The target is a DUF3108 domain-containing protein from Runella. Its site combines a stretch of strands, bearing both hydrophobic and charged side chains, with neighbouring loops and helices.

Target sequence: MKKILLSLGLAWVVLLSVEARPKENWSKGEIKLTTGERMKGELLYAPEVEVVSIKLDDGRHRAYGSRQLESFSFWDNKKQQTRHFVKSHLPHSGREVLFENIADGALKIQRFLKPYSRKRLLTFTSTTIDEAPETAHEHGRYQYYVQDGEQLMTIEHFLRRRFSTSTKRWQKELEEYRYYNNLDNGIASWLKVLLYYNVLEADHNPKEYEGRPSVGASFILMGNLN

The starting design, a helical minibinder of 87 residues: RRRRRREEMLENFFNFLGDLLENMMDKFEDQIDDLDDDDDDDDDDDDDDDKLAAIMGLAMFMAKQLMKFIDPFLDDVEKELEEEEEQ

This is the structural model for those sequences.
């Protein structure tokens, strides 16, 4: 009885919300399933639920979650870049999540969207039905991870425990970069520093990183991660 | 013919909806488990009313996400029906 009433209430709220819905943004992309199957089509991705839908060339729609996906990518018109996602495992829990690849170089940088806290979820039941969380707090909504060699760790852990050792070759250049760009201790600023480090390493060892498109090379001065 | 096309559209819709709901329900369950493991240590966190309200908020949020996937499908069905009427 309660579940039926709850389901009807949810359906009614959804119907009212749909009547004023915004236009969806989806773009050409590609999916690779854990079975090895690859497919191309027009993708729609909802990061909060880790679900991807694809419209195939024959007009069929399919939906896939993290358990079925190995990787996917699509063109993001707003960011004017291809975004790449790969299934991986969180280091502390082993839970499978869809990471977005932000940079691939000397440091591999990935992120995923954090689940909403209990306090944040309560705002969805109030009269404050705003979309501010998606637009106002992008880097605060994500958990960033850094991979230096084989070890994946949170960006906070990397900065605390590994940054000085891993980036020692370019310590002077990185300190100057922070100074001249007035970079603070926020995550967005540290992401810029790590992306710049990847550029310095790529310039020093160009053949090692050849053929790896780096988001960092285009984002050093623009901060496109926010 | 027209009847076979409608049966194919309905079958495609229910297959898509089934896949979508299965994946979203898996995620819903995971996020409910995360609510029990929230590290926010307020003394009132054990209040069942607050937990129920958070679950309701999550359900409403998931329903909104569901419609993001259904809208493009419904647009395609509408276009298909319009093309059939123009024949």
């Amino acid at each position: 009885m309660k579940k039926i009433l709850l389901s009807l209430g949810l359906a009614w709220v959804v119907l009212l919300s749909v009547e004023a819905r915004p236009k969806e943004n989806w773009s050409k992309g590609e999916i690779k399933l854990t079975t090895g199957e690859r497919m191309k089509g027009e993708l729609l991705y909802a990061p909060e639920v880790e679900v991807v839908s694809i419209k195939l060339d024959d007009g069929r729609h399919r939906a896939y979650g993290s358990r079925q996906l190995e990787s996917f990518s699509f063109w993001d018109n707003k960011k004017q870049q291809t975004r790449h996602f790969v299934k991986s495992h969180l280091p502390h829990s082993g839970r499978e999540v869809l990471f977005e690849n932000i940079a691939d170089g000397a440091l591999k940088i990935q992120r995923f969207l954090k689940p909403y806290s209990r306090k944040r979820l309560l705002t969805f039941t109030s009269t404050t039905i705003d979309e501010a969380p998606e637009t106002a707090h992008e880097h605060g909504r994500y958990q960033y991870y850094v991979q230096d060699g084989e070890q994946l760790m949170t960006i906070e852990h990397f900065l605390r425990r590994r940054f000085s050792t891993s980036t020692k070759r370019w310590q002077k250049e990185l300190e100057e970069y922070r100074y001249y760009n007035n970079l603070d201790n926020g995550i967005a600023s540290w992401l810029k520093v790590l992306l710049y480090y990847n550029v310095l390493e790529a310039d020093h060892n160009p053949k090692e990183y050849e053929g790896r498109p780096s988001v960092g090379a285009s984002f050093i001065l623009m901060g496109n991660l926010n | 013919r027209r009847r076979r096309r409608r049966e194919e559209m309905l079958e495609n819709f229910f297959n898509f909806l089934g896949d979508l709901l299965e994946n979203m329900m898996d995620k819903f369950e995971d996020q409910i488990d995360d609510l029990d493991d929230d590290d926010d240590d307020d003394d009132d966190d054990d209040d069942d009313d607050d937990k129920l309200a958070a679950i309701m908020g999550l359900a409403m949020f998931m329903a909104k996400q569901l419609m993001k996937f259904i809208d493009p499908f419904l647009d395609d069905v509408e276009k298909e029906l319009e093309e059939e009427e123009e024949q």

All structures and binding effects here are model predictions, and experiments might show something different.

Would you estimate that L58V+F61Q improves, impairs or maintains binding?

Prediction: It likely maintains binding, and the starting design stays. In the binder's second helix, valine 58 still meets target L121. Glutamine 61 keeps target Y116 but gives up the phenylalanine's contacts with E48 and F124, so the ring appears dispensable in this pairing.

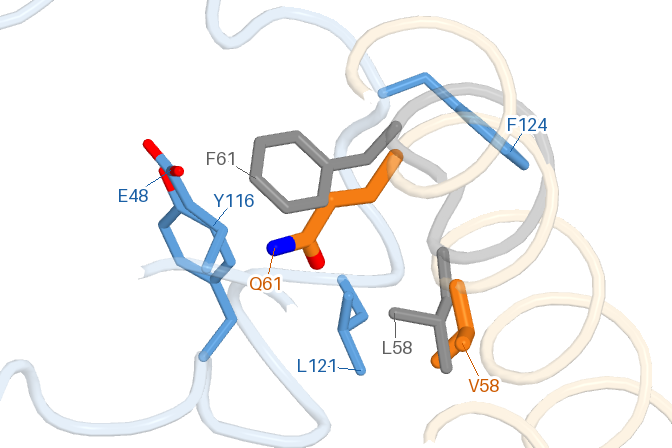
L58V+F61Q beside target E48, Y116, L121 and F124, with old side chains gray, new ones orange and target residues blue. The close-ups each come from a single predicted structure, whose polar contacts are dashed; a bond that most other predictions lack is treated as absent in the text.

Should N23Q+M60W be considered a gain-of-binding candidate?

Prediction: No, the expected effect is neutral, and neither mutation is kept. In the first helix, glutamine 23 preserves the amide group and its hydrogen bonds to target Q68 and the G65 backbone. In the second, position 60 trades target T125 for W12 and F124, adding bulk without evident benefit.

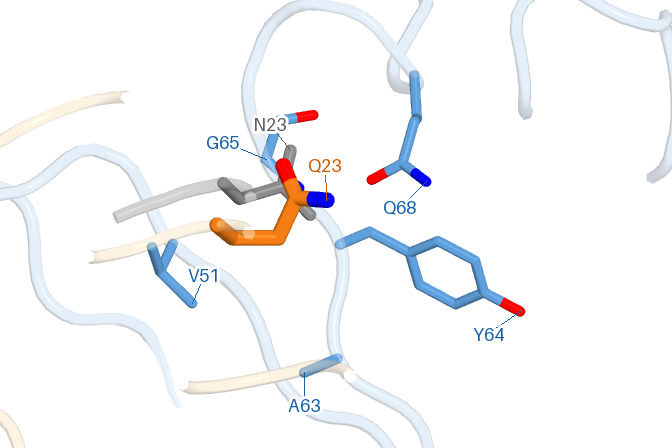
N23Q beside target Y64, G65 and Q68.

Does A59R+F73N improve binding to the target?

Prediction: No, it makes modelled binding far worse. In the second helix, binder A59 has no steady target contact, while F73 rests against target H61. The candidate cannot be placed reliably, so its contacts are unknown. Losing the aromatic ring, adding a bulky charge, or both could be responsible.

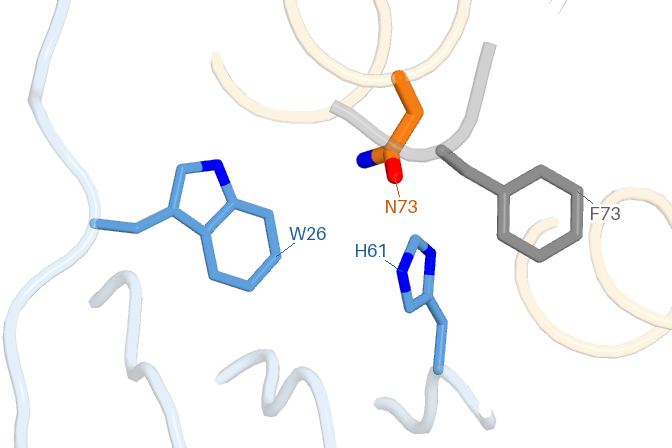
F73N with target W26 and H61.

What consequence does D19E+L20E have for binding?

Prediction: Computed binding becomes weaker. In the first helix, binder D19 forms a salt bridge with target R62, and binder L20 lies against target A63. The new arrangement is uncertain, but a longer acid might misalign the bridge, and a charge replacing leucine could be costly to bury.

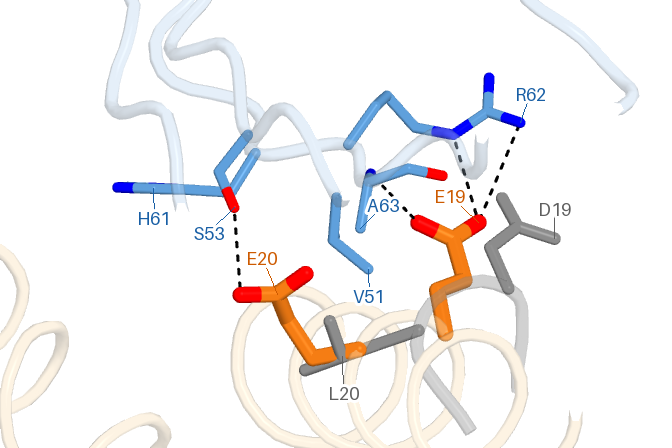
D19E+L20E with target R62 and A63.

Does N12D+F16Y reduce binding to the target?

Prediction: No, it increases predicted binding, and this becomes the best design so far. Both first-helix positions keep their packing, 12 against target R60 and 16 against target S53, H61, R62 and A63. The aspartate adds hydrogen bonds to the side chain and backbone of target H61, and the tyrosine adds one to target S53. Adding polar bonds while preserving the fit plausibly helps, though neither mutation can be credited alone.

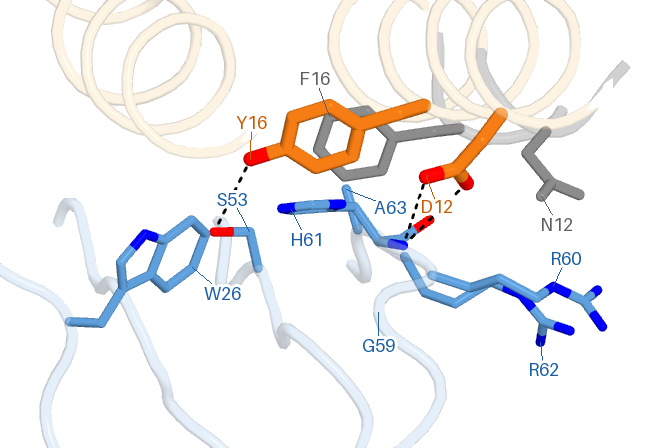
N12D+F16Y against target S53, R60, H61, R62 and A63.

Does Y16Q+E22D strengthen binding to the target?

Prediction: No, modelled binding is far weaker than for the best design so far. The binder shifts, and glutamine 16 replaces the ring's packing and its bond to target S53 with a bond to the target A63 backbone. Binder D22, further along the helix, gains a salt bridge to target R67, but binder D12 loses target H61. The ring may be what seats this helix.

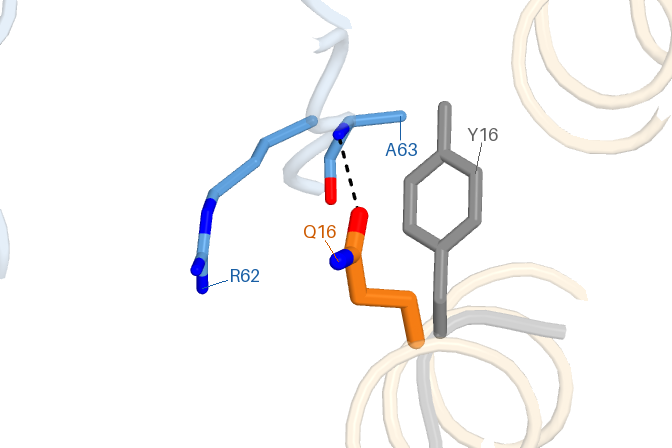
Y16Q near target R62 and A63, with the old binder overlaid on the new pose.

Would you expect Y16F+D76N to improve, impair or maintain binding?

Prediction: It likely impairs binding. Phenylalanine 16 packs as before but lacks the hydroxyl that bonds to target S53. In the second helix, neutral asparagine 76 merely touches target H61, losing the salt bridge to K55 and the hydrogen bonds to W26 and H61. Either mutation could account for the decline.

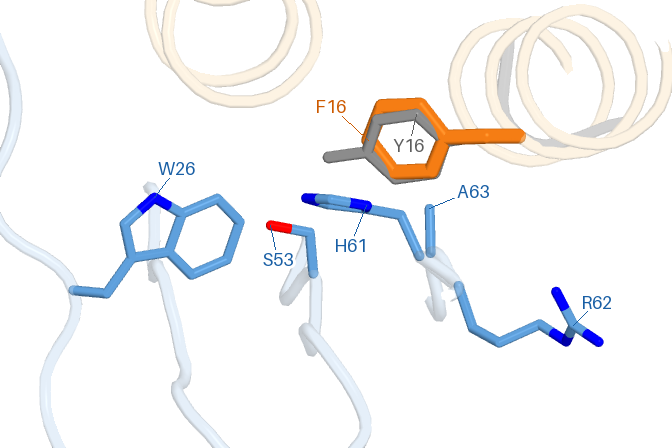
Y16F beside target S53, H61, R62 and A63.

Should L17D+D71T be considered a gain-of-binding candidate?

Prediction: No, a large loss of binding is expected. Position 71, in the second helix, goes from grazing target P22 to packing against R21, while binder D76 loses its bond to target H61. Position 17 has no steady target contact either way. Its leucine may support the binder's own fold, a role that suits aspartate poorly.

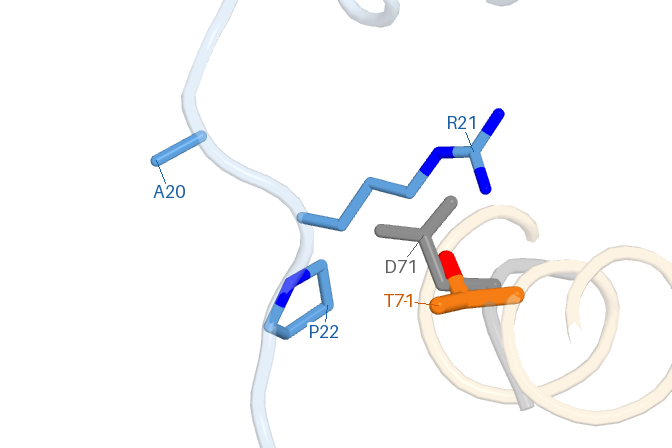
D71T near target A20, R21 and P22.

Does D76W improve binding to the target?

Prediction: No, it is roughly neutral in the model, so binder D76 stays. Tryptophan gives up the bonds to target W26, K55 and H61 and finds no steady replacement. Those bonds therefore seem dispensable, which hints that the lost hydroxyl matters more in Y16F+D76N.

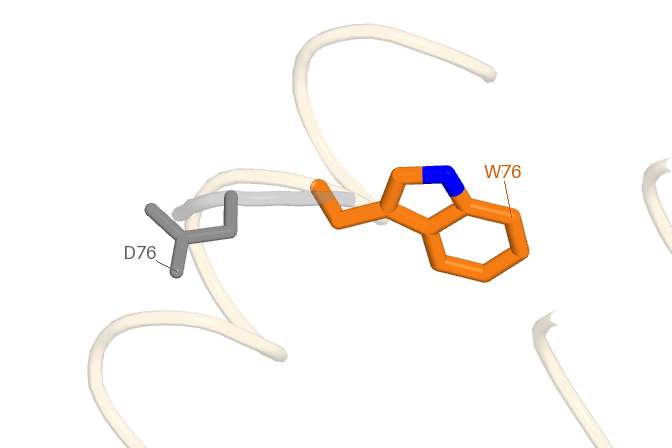
D76W, with the old binder overlaid on the new pose and no target residue near enough to draw.

What consequence does M62V have for binding?

Prediction: Computed binding becomes weaker. Methionine reaches from the second helix to target V49, whereas valine makes no steady contact. The shorter, branched side chain probably leaves a gap in the hydrophobic packing, and binder D12 and D76 also lose bonds to the side chain of target H61.

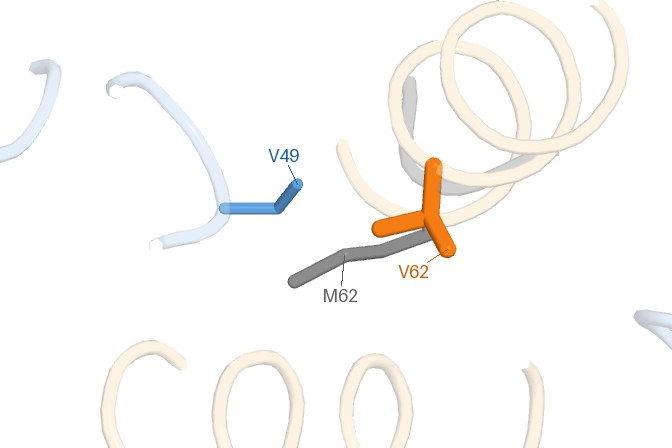
M62V beside target V49.

Does L66I reduce binding to the target?

Prediction: Yes, it reduces predicted binding. Neither side chain at this second-helix position steadily touches the target, so direct contacts do not explain the result. Isoleucine branches closer to the backbone and may disturb helix packing, consistent with binder D19 and P72 losing their packing against target A63 and L44, respectively.

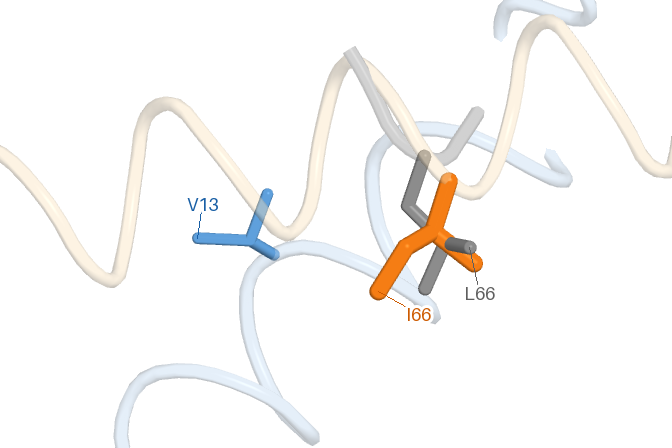
L66I near target V13.

Does K64G strengthen binding to the target?

Prediction: No, modelled binding stays about the same, and the lysine remains. From the second helix it only brushes target I129 and D130, and glycine makes no steady contact, so there is apparently little to lose.

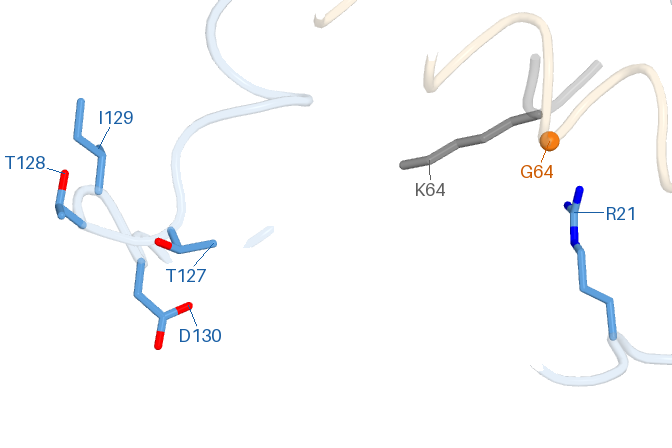
K64G with target R21, I129 and D130.

Would you estimate that M24K+D76F improves, impairs or maintains binding?

Prediction: It likely impairs binding severely, and no reliable bound arrangement emerges. Binder M24, in the first helix, lightly touches target V49 and V51, while binder D76 bonds to target W26, K55 and H61. Since position 76 tolerates tryptophan, suspicion falls on placing a charged lysine beside two valines, though M24K is not tested alone.

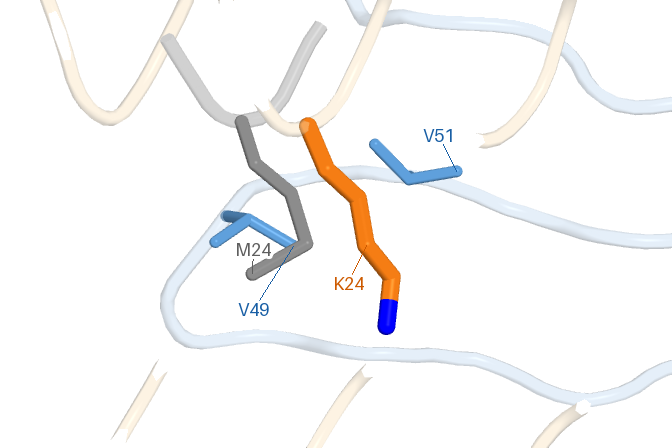
M24K beside target V49 and V51.

Should D50E+F61I be considered a gain-of-binding candidate?

Prediction: No, the expected effect is neutral, and the pair is not kept. In the second helix, glutamate 50 makes fuller contact with target L122. Isoleucine 61 retains target Y116 and swaps E48 and F124 for I129, again suggesting a tolerant position.

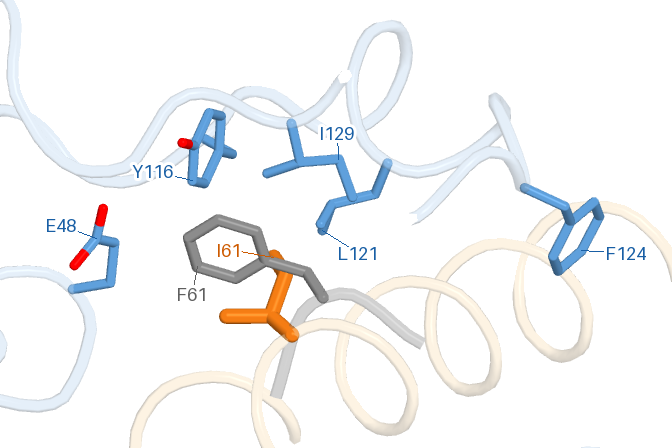
F61I among target E48, Y116, F124 and I129.

Does D34L+G57T improve binding to the target?

Prediction: Yes, computed binding improves, and both mutations join the best design so far. In the first helix, leucine 34 exchanges a salt bridge with target R95 for packing against R95 and P115. In the second, threonine 57 settles against target L121 and F124, which glycine only grazes, although binder F61 loses its contact with target F124. Better coverage of nonpolar surface is a plausible reason, but the two contributions cannot be separated.

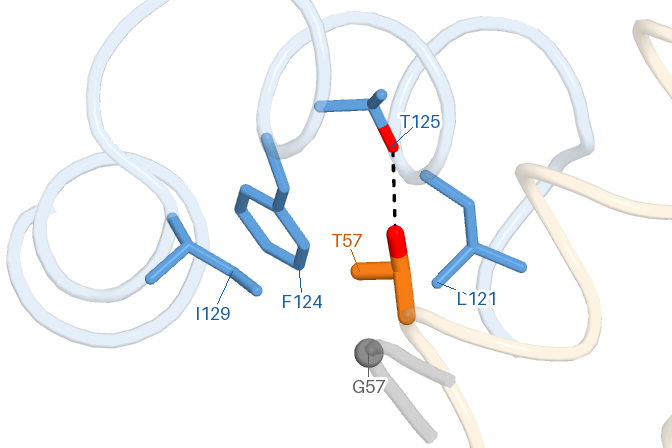
G57T beside target L121, F124, T125 and I129.

What consequence does P72A have for binding?

Prediction: Modelled binding becomes stronger, and the mutation is kept. Proline touches target E24, W26 and L44, whereas alanine touches only W26, so local contacts do not explain the gain. Alanine restores a backbone hydrogen-bond donor and may make the second helix more regular. Elsewhere, binder D47 gains a salt bridge to target R118, and binder F61 reaches target I129.

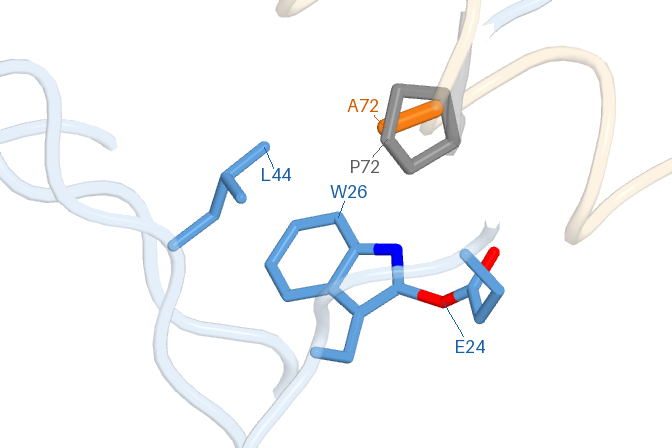
P72A with target E24, W26 and L44.

The best design overall carries N12D+F16Y+D34L+G57T+P72A. It is predicted to bind far better than the starting design, with a confidently modelled interface.

Final sequence: RRRRRREEMLEDFFNYLGDLLENMMDKFEDQIDLLDDDDDDDDDDDDDDDKLAAIMTLAMFMAKQLMKFIDAFLDDVEKELEEEEEQ

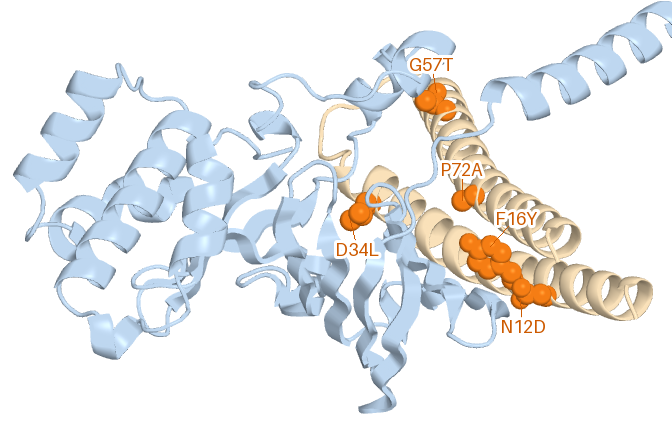
The final complex, with the target pale blue, the binder pale orange and the side chains that differ from the start as orange spheres.

What, then, does this target want from a binder? Along the first helix, the predictions favor an aromatic ring with a hydroxyl at 16, facing target S53, together with aspartate at 12 bonding to target H61. They favor keeping binder D19 and L20 against target R62 and A63, and either amide serves at 23. Binder D26 and K27 pair with the opposite charges of target R67 and E50, though neither is varied.

Along the second helix, the predictions favor a long hydrophobic side chain at 62 for target V49, alanine over proline at 72, and threonine at 57 in company with the first helix's leucine 34. Binder F69 and F73 supply aromatic packing on the target's strands, although their individual worth is untested. Positions 61, 64 and 76 appear more forgiving.

The predictions argue against removing the ring at 16 and against side chains that branch near the backbone at 62 or 66. On the less direct evidence of paired mutations, they also discourage charges at the binder's hydrophobic positions 17, 20, 24 and 59, even where these make little or no contact with the target.